Scientist: The target is the Costars family protein ABRACL: MNVDHEVKLLVEEIHRLGTRAGDGKLSVKFGVLFADDKCANLFEALVGTLKAAKRRKVVDYQGELLLQGVHDNVDIILLQD

The starting design is an 85-residue minibinder: SKLSEKEILEIMDELLEKIAKIKEENGIKTAKEFRELLKMPIVRSLVESVVSIYELEEYRKLLAKYFSEEKLELIREVVEVYENQ

Predicted structure:
Amino acid sequence: MNVDHEVKLLVEEIHRLGTRAGDGKLSVKFGVLFADDKCANLFEALVGTLKAAKRRKVVDYQGELLLQGVHDNVDIILLQD
Amino acid sequence: SKLSEKEILEIMDELLEKIAKIKEENGIKTAKEFRELLKMPIVRSLVESVVSIYELEEYRKLLAKYFSEEKLELIREVVEVYENQ
Repeated sequence: MNVDHEVKLLVEEIHRLGTRAGDGKLSVKFGVLFADDKCANLFEALVGTLKAAKRRKVVDYQGELLLQGVHDNVDIILLQD
Repeated sequence: SKLSEKEILEIMDELLEKIAKIKEENGIKTAKEFRELLKMPIVRSLVESVVSIYELEEYRKLLAKYFSEEKLELIREVVEVYENQ
């Protein structure tokens, strides 16, 4: 599965799982994406997909490191539909 | 917020301990066998966490300073398995 396709799938899942932030942008907690059964089946490397999406300005999130169990409350913000 | 150096070292130690335990419990002897374990979400999470820390230059330097060669070899094995999945 290529990175372009994975990023497209990620956007779809953020629409499914996300909620609107105070600035009106769609967001989802990292821990919510990680814990979701559909995401676990869609993404072989969720953190890798998130990093690619951030490089492409499709999503944003604070920091360089996303560790399960540690950063579960980090907001993943959708920048592009 | 940014994790302290002590926190990074402790987290990586725990990750490597869990990975080593899983490999031992499953009789993993080859990279091919290890890659098959990546089908399990729990194993993927552990592996991704190791890679995420190690790919940042500041943490590579920190780990190189404090970790034994045995631990550094395990990290490199994890990174190789992840990159070749």

Where do they meet?

Colleague: The structures and binding outcomes here are all predictions from modeled complexes, not measurements. Binder helix 3 makes most of the contacts, lying against target F34, A40, E44 to V47, and K51. It also reaches a target loop running from E64 to V70, as do binder L3, I11 and L56.

Scientist: The first step is S49P. Binder S49, in helix 3, only grazes target L67 and Q68. Is the edit expected to enhance or reduce affinity?

Colleague: It is expected to reduce it, so the starting design stays. Proline grazes only L67, and neighboring binder E48 loses its packing and backbone hydrogen bond with target V47. Proline lacks the amide hydrogen that a helix relies on, so it may distort this stretch.

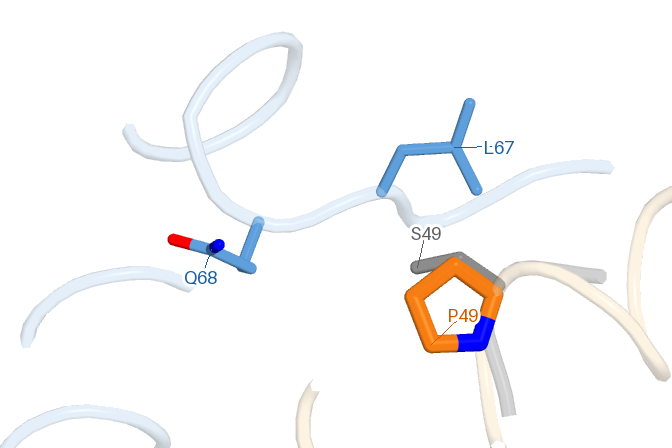
Binder edit S49P beside target L67 and Q68, with the old side chain gray, the new one orange and target residues blue. In every panel, a dashed line is a polar contact in that particular model; the text follows the consensus of the predictions, so the two can differ.

Scientist: Binder I11, in helix 1, rests against target L67. Does I11W undermine what the design already does well?

Colleague: Yes, severely, in the prediction. The model cannot place the binder with confidence. Tryptophan may be too bulky for the space isoleucine fills.

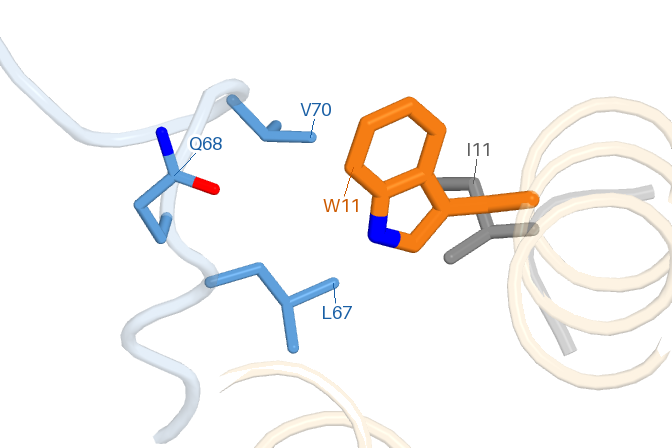
Binder edit I11W with target L67, Q68 and V70.

Scientist: Binder K71, in helix 5, has no lasting contact with the target. What happens to affinity with K71T?

Colleague: Predicted affinity falls sharply, and no reliable bound arrangement emerges. The contacts don't explain this, though threonine suits helices less well than lysine and might unsettle the fold.

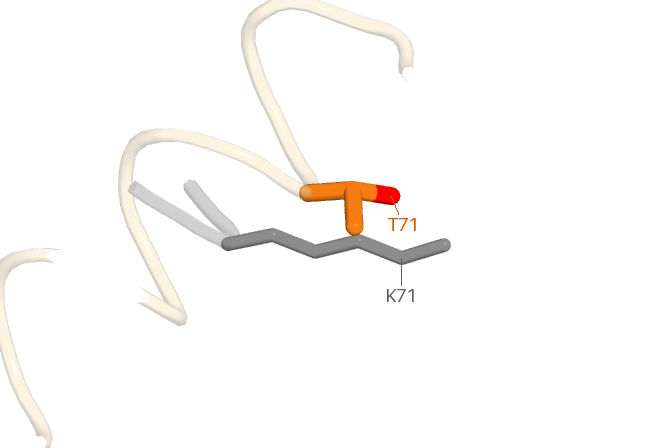
Binder edit K71T, with no target residue near enough to show.

Scientist: Binder I42, in helix 3, also lacks a consistent target partner. Is the I42K variant going to bind worse?

Colleague: No, it is predicted to bind about equally, and the edit is not kept. Lysine finds no partner either, which probably explains the tolerance.

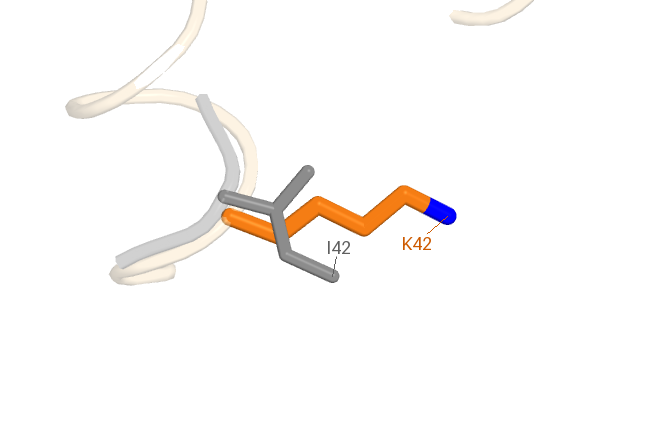
Binder edit I42K, with no target residue close by.

Scientist: Binder S45, in helix 3, sits against target F34. What is your verdict on S45G: a help, a hindrance, or neither?

Colleague: A predicted help, and this becomes the best design so far. Glycine just brushes target F34 and Q68. Binder P41 now meets target A40, while binder L56 loses contact with target E64. Removing the side chain may let the helix settle more comfortably against the target.

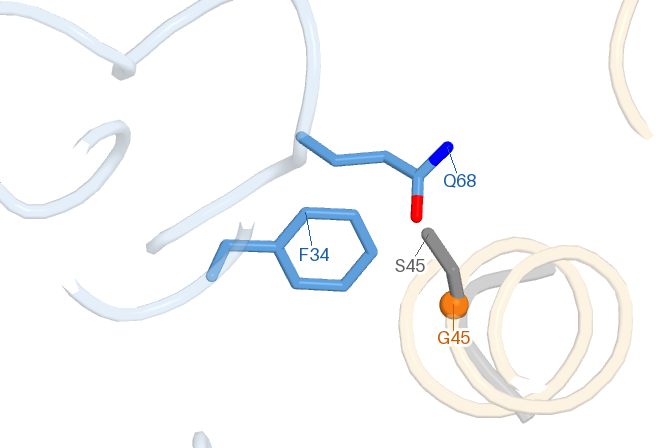
Binder edit S45G with target F34 and Q68.

Scientist: On that background, take S49N, where the serine lightly touches target L67 and Q68. Estimate whether it improves, impairs, or maintains binding.

Colleague: It likely improves binding, according to the model, so the best design so far now carries S45G and S49N. Asparagine packs against both residues and hydrogen-bonds to the Q68 backbone, although binder P41 leaves target A40. The amide seems to span a gap that serine is too short to cross.

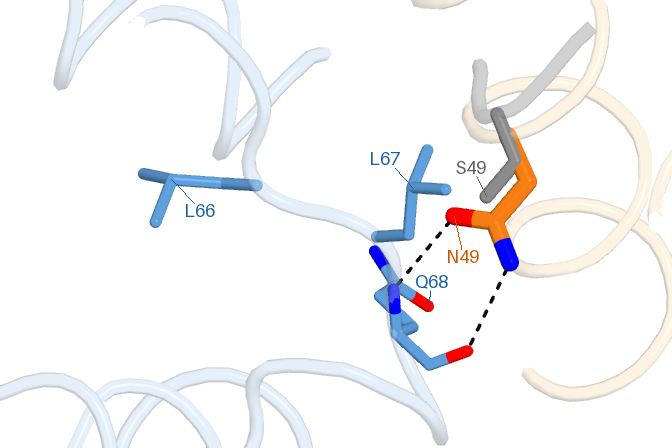
Binder edit S49N with target L66, L67 and Q68.

Scientist: The next step pairs I53F with L56D. In the current design, binder I53 in helix 3 contacts target L67, and binder L56 in the following loop contacts target E64 and L65. Should the pair enhance or reduce affinity?

Colleague: It is expected to reduce it greatly, leaving no convincing complex. Phenylalanine could crowd the target loop, while aspartate trades a hydrophobic contact for a negative charge near E64. Either or both could be responsible.

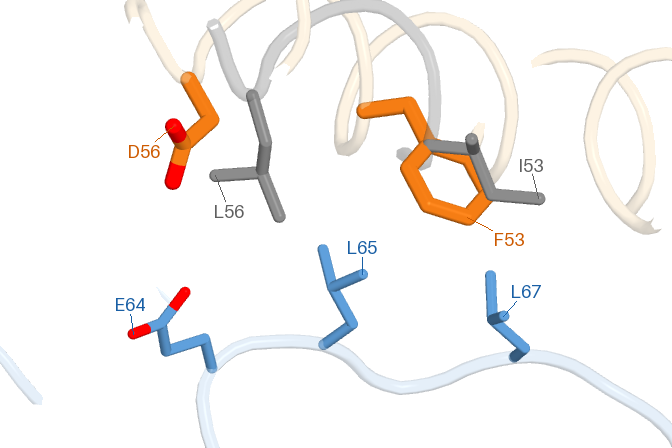
Binder edits I53F and L56D with target E64, L65 and L67.

Scientist: Binder E5, in helix 1, makes no regular target contact. Does E5K undermine the best design so far?

Colleague: Yes, it is predicted to. Lysine doesn't engage the target either, and binder P41 regains target A40, so the contacts leave the loss unexplained.

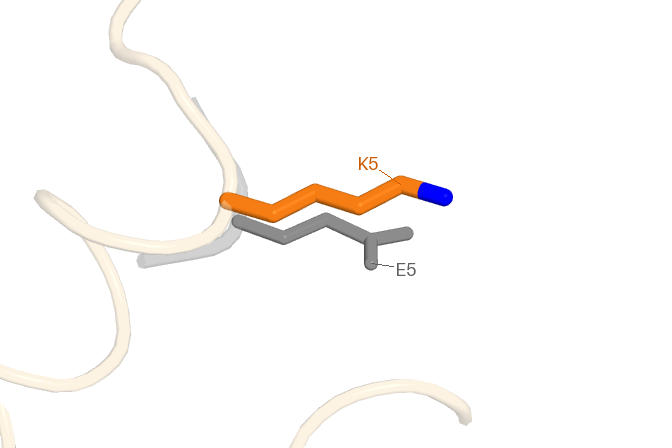
Binder edit E5K, with no target residue within drawing range.

Scientist: Binder I8, also in helix 1, skims target L65. What happens to affinity when I8F is introduced?

Colleague: Computed affinity falls steeply. Phenylalanine holds no target contact, and binder I11 shifts from target L67 to V70. Binder L3 loses V70, and binder E48 loses its hydrogen bond to the target L46 backbone. The larger ring probably disturbs how the neighboring side chains are presented.

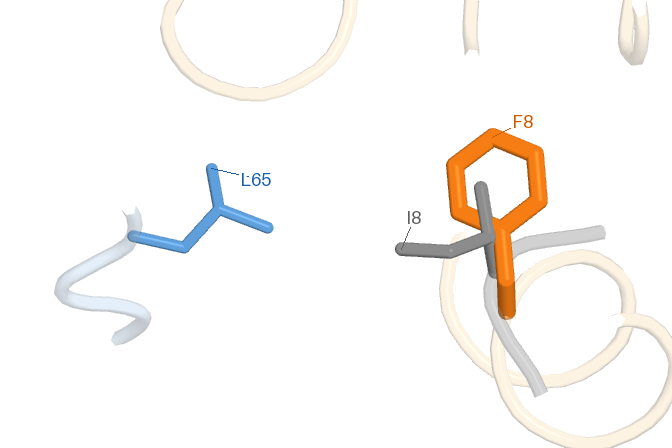
Binder edit I8F with target L65.

Scientist: Now N49Q with I53F. Binder N49 lies against target L67 and Q68 and bonds to the Q68 backbone, while I53 also leans on L67. Is this variant going to bind worse?

Colleague: Yes, far worse by prediction, with its placement uncertain. Glutamine's extra carbon may misalign the amide, or the ring may not fit. This step cannot separate the two.

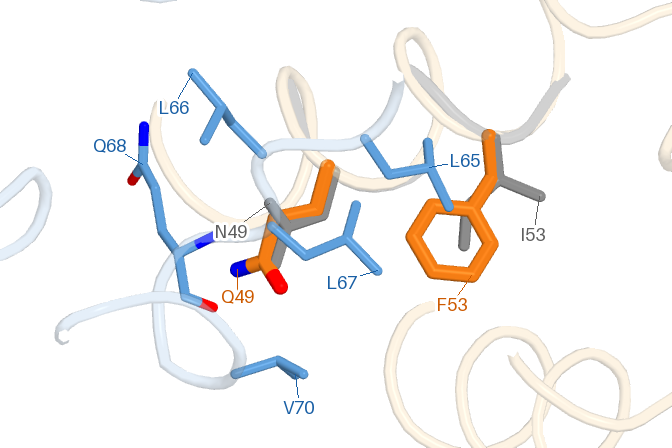
Binder edits N49Q and I53F, laid onto the earlier design's pose, with target L65 to Q68 and V70.

Scientist: Suppose I53F comes with Q85R instead. Binder I53 touches target L67, and Q85, at the binder's end, brushes target E44. Help, hindrance, or neither?

Colleague: A large predicted hindrance, again without a trustworthy complex. I53F is common to three poor variants, which suggests that a ring is too large here, but it never appears alone.

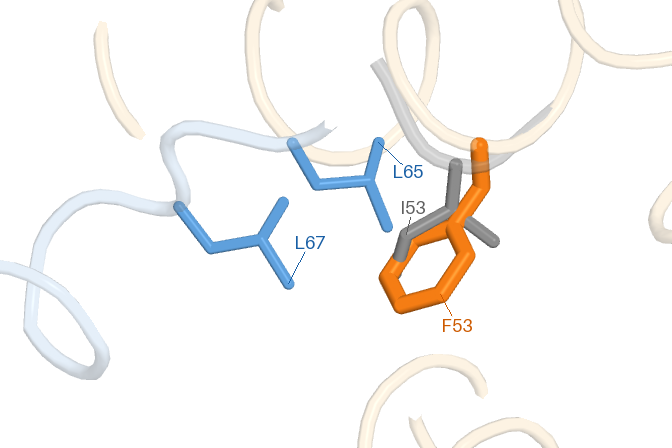
Binder edit I53F with target L65 and L67.

Scientist: Binder L3, in the opening loop, nestles against target V70. Would you estimate that L3Q improves, impairs, or maintains binding?

Colleague: It likely impairs it, going by the model. Glutamine hydrogen-bonds to target H71 but gives up the V70 packing. A polar contact that competes with water may be worth less than covering that valine.

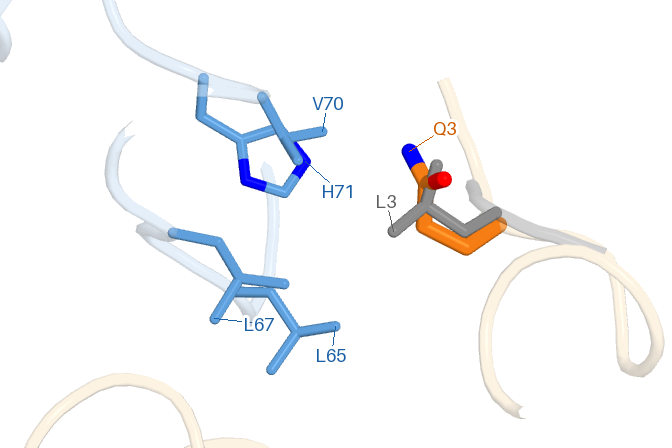
Binder edit L3Q with target L65, L67, V70 and H71.

Scientist: Return to binder I11 and its contact with target L67. Is I11K expected to be affinity-enhancing or affinity-reducing?

Colleague: Expected to be strongly reducing. Lysine lies against target V70 in place of L67, and binder P41 picks up target A40. Together with I11W, this suggests that the position needs a side chain both hydrophobic and compact.

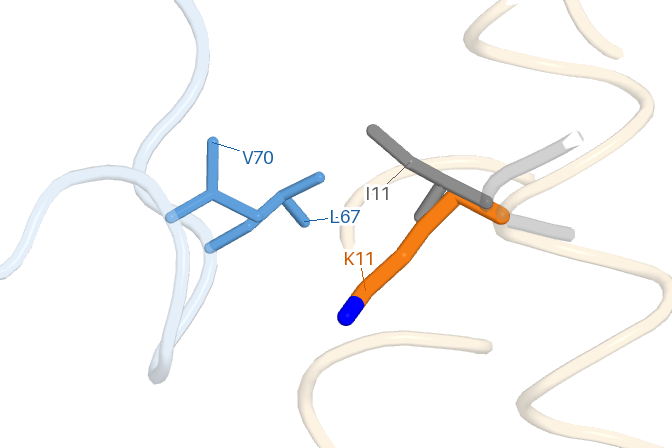
Binder edit I11K with target L67 and V70.

Scientist: Binder E55, in helix 3, forms a salt bridge with target K51. Does E55M undermine the design or build on it?

Colleague: It undermines predicted binding. Methionine makes no stable contact with the target, and the missing charge pair is the likely cost.

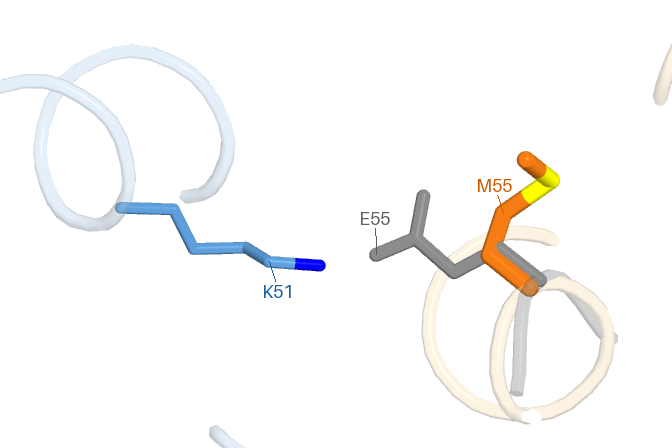
Binder edit E55M with target K51.

Scientist: Binder E48, in helix 3, packs against target A45 and hydrogen-bonds to Q68 and the L46 backbone. Binder E58, in helix 4, sits near the similarly charged target E64. What happens to affinity with E48Q plus E58L?

Colleague: Modeled affinity falls. Q48 rests on target F34 and V47 without those hydrogen bonds, L58 has no target partner, and binder R44 loses its bond to the target A40 backbone. Glutamine is a weaker hydrogen-bond acceptor than glutamate, which may outweigh any relief of repulsion at 58, though neither edit is isolated.

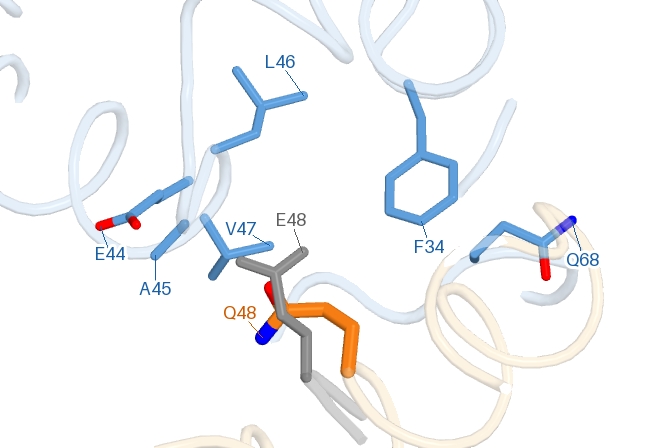
Binder edit E48Q with target F34, E44 to V47, and Q68.

Scientist: Consider R44D with E48R. Binder R44, in helix 3, bonds to the target A40 backbone and lies against target E44, while binder E48 holds target A45, L46 and Q68. Is this variant going to bind worse?

Colleague: Yes, it is predicted to bind much worse, and the model settles on no clear arrangement. Both charges are reversed, and a hydrogen-bond donor and acceptor trade places. They probably no longer match the target backbone groups facing them, but each edit's share is unknown.

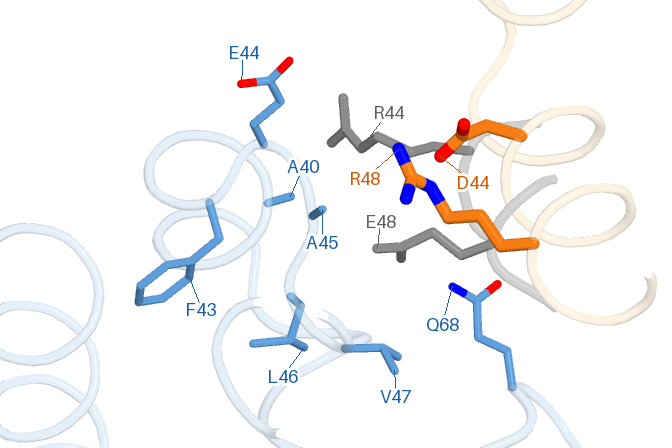
Binder edits R44D and E48R with target A40, F43 to V47, and Q68.

Scientist: Binder Y82, in helix 5, sits on target A45, and Q85 grazes target E44. What is your verdict on Y82F with Q85H?

Colleague: A predicted help, and both edits are kept. F82 still covers A45, H85 still only grazes E44, and binder P41 packs against target A40 again. A ring without the hydroxyl may suit the nonpolar alanine better, but the contacts change little and neither edit can take the credit alone.

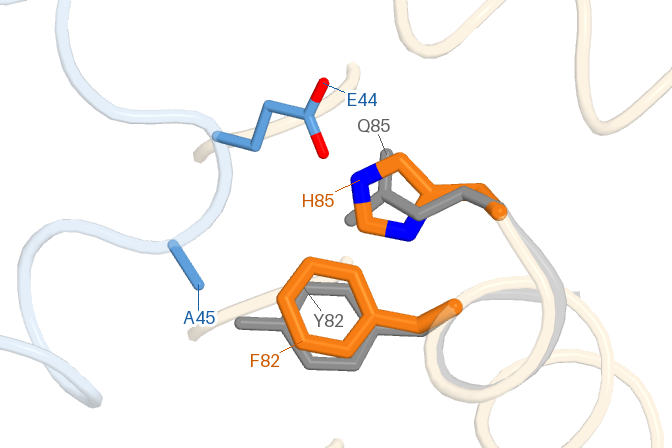
Binder edits Y82F and Q85H with target E44 and A45.

Scientist: Which design comes out best overall?

Colleague: The one carrying S45G, S49N, Y82F and Q85H: SKLSEKEILEIMDELLEKIAKIKEENGIKTAKEFRELLKMPIVRGLVENVVSIYELEEYRKLLAKYFSEEKLELIREVVEVFENH

It is predicted to bind far better than the starting design, and its interface is modeled with confidence.

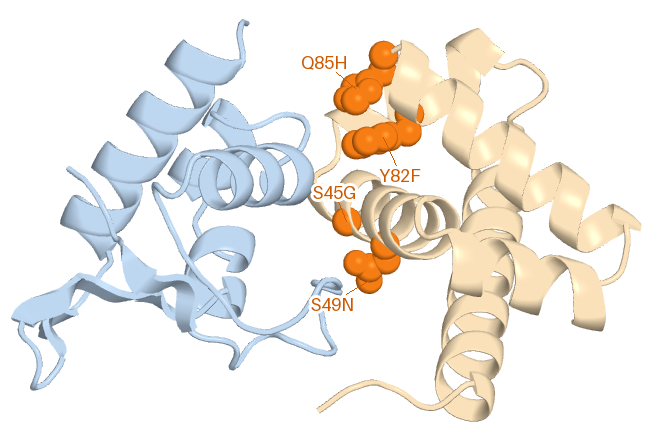
The final complex, with the target pale blue, the binder pale orange and side chains that differ from the start as orange spheres.

Scientist: So what does this target want from a binder?

Colleague: The predictions favor a helix whose polar side chains reach the target's backbone. In the final design, binder R44 bonds to the backbone of target A40, binder E48 to that of target L46, V47 and G48, and binder N49 to that of target Q68. Glycine is preferred to serine at binder position 45, facing target F34, and an acidic residue at 55 pairs with target K51.

Around that center, they favor medium-sized hydrophobic side chains: binder L3 on target V70, I11 on target L67, and I53 on target L65 and L67. An aromatic ring at binder position 82 covers target A45.

They argue against proline at binder position 49, large rings at 8, 11 and probably 53, and polar or charged replacements at 3 and 11. Keep the charge at 55, and probably those at 44 and 48. Even away from the interface, edits such as E5K and K71T can cost predicted affinity, so a residue with no target contact is not automatically free to change.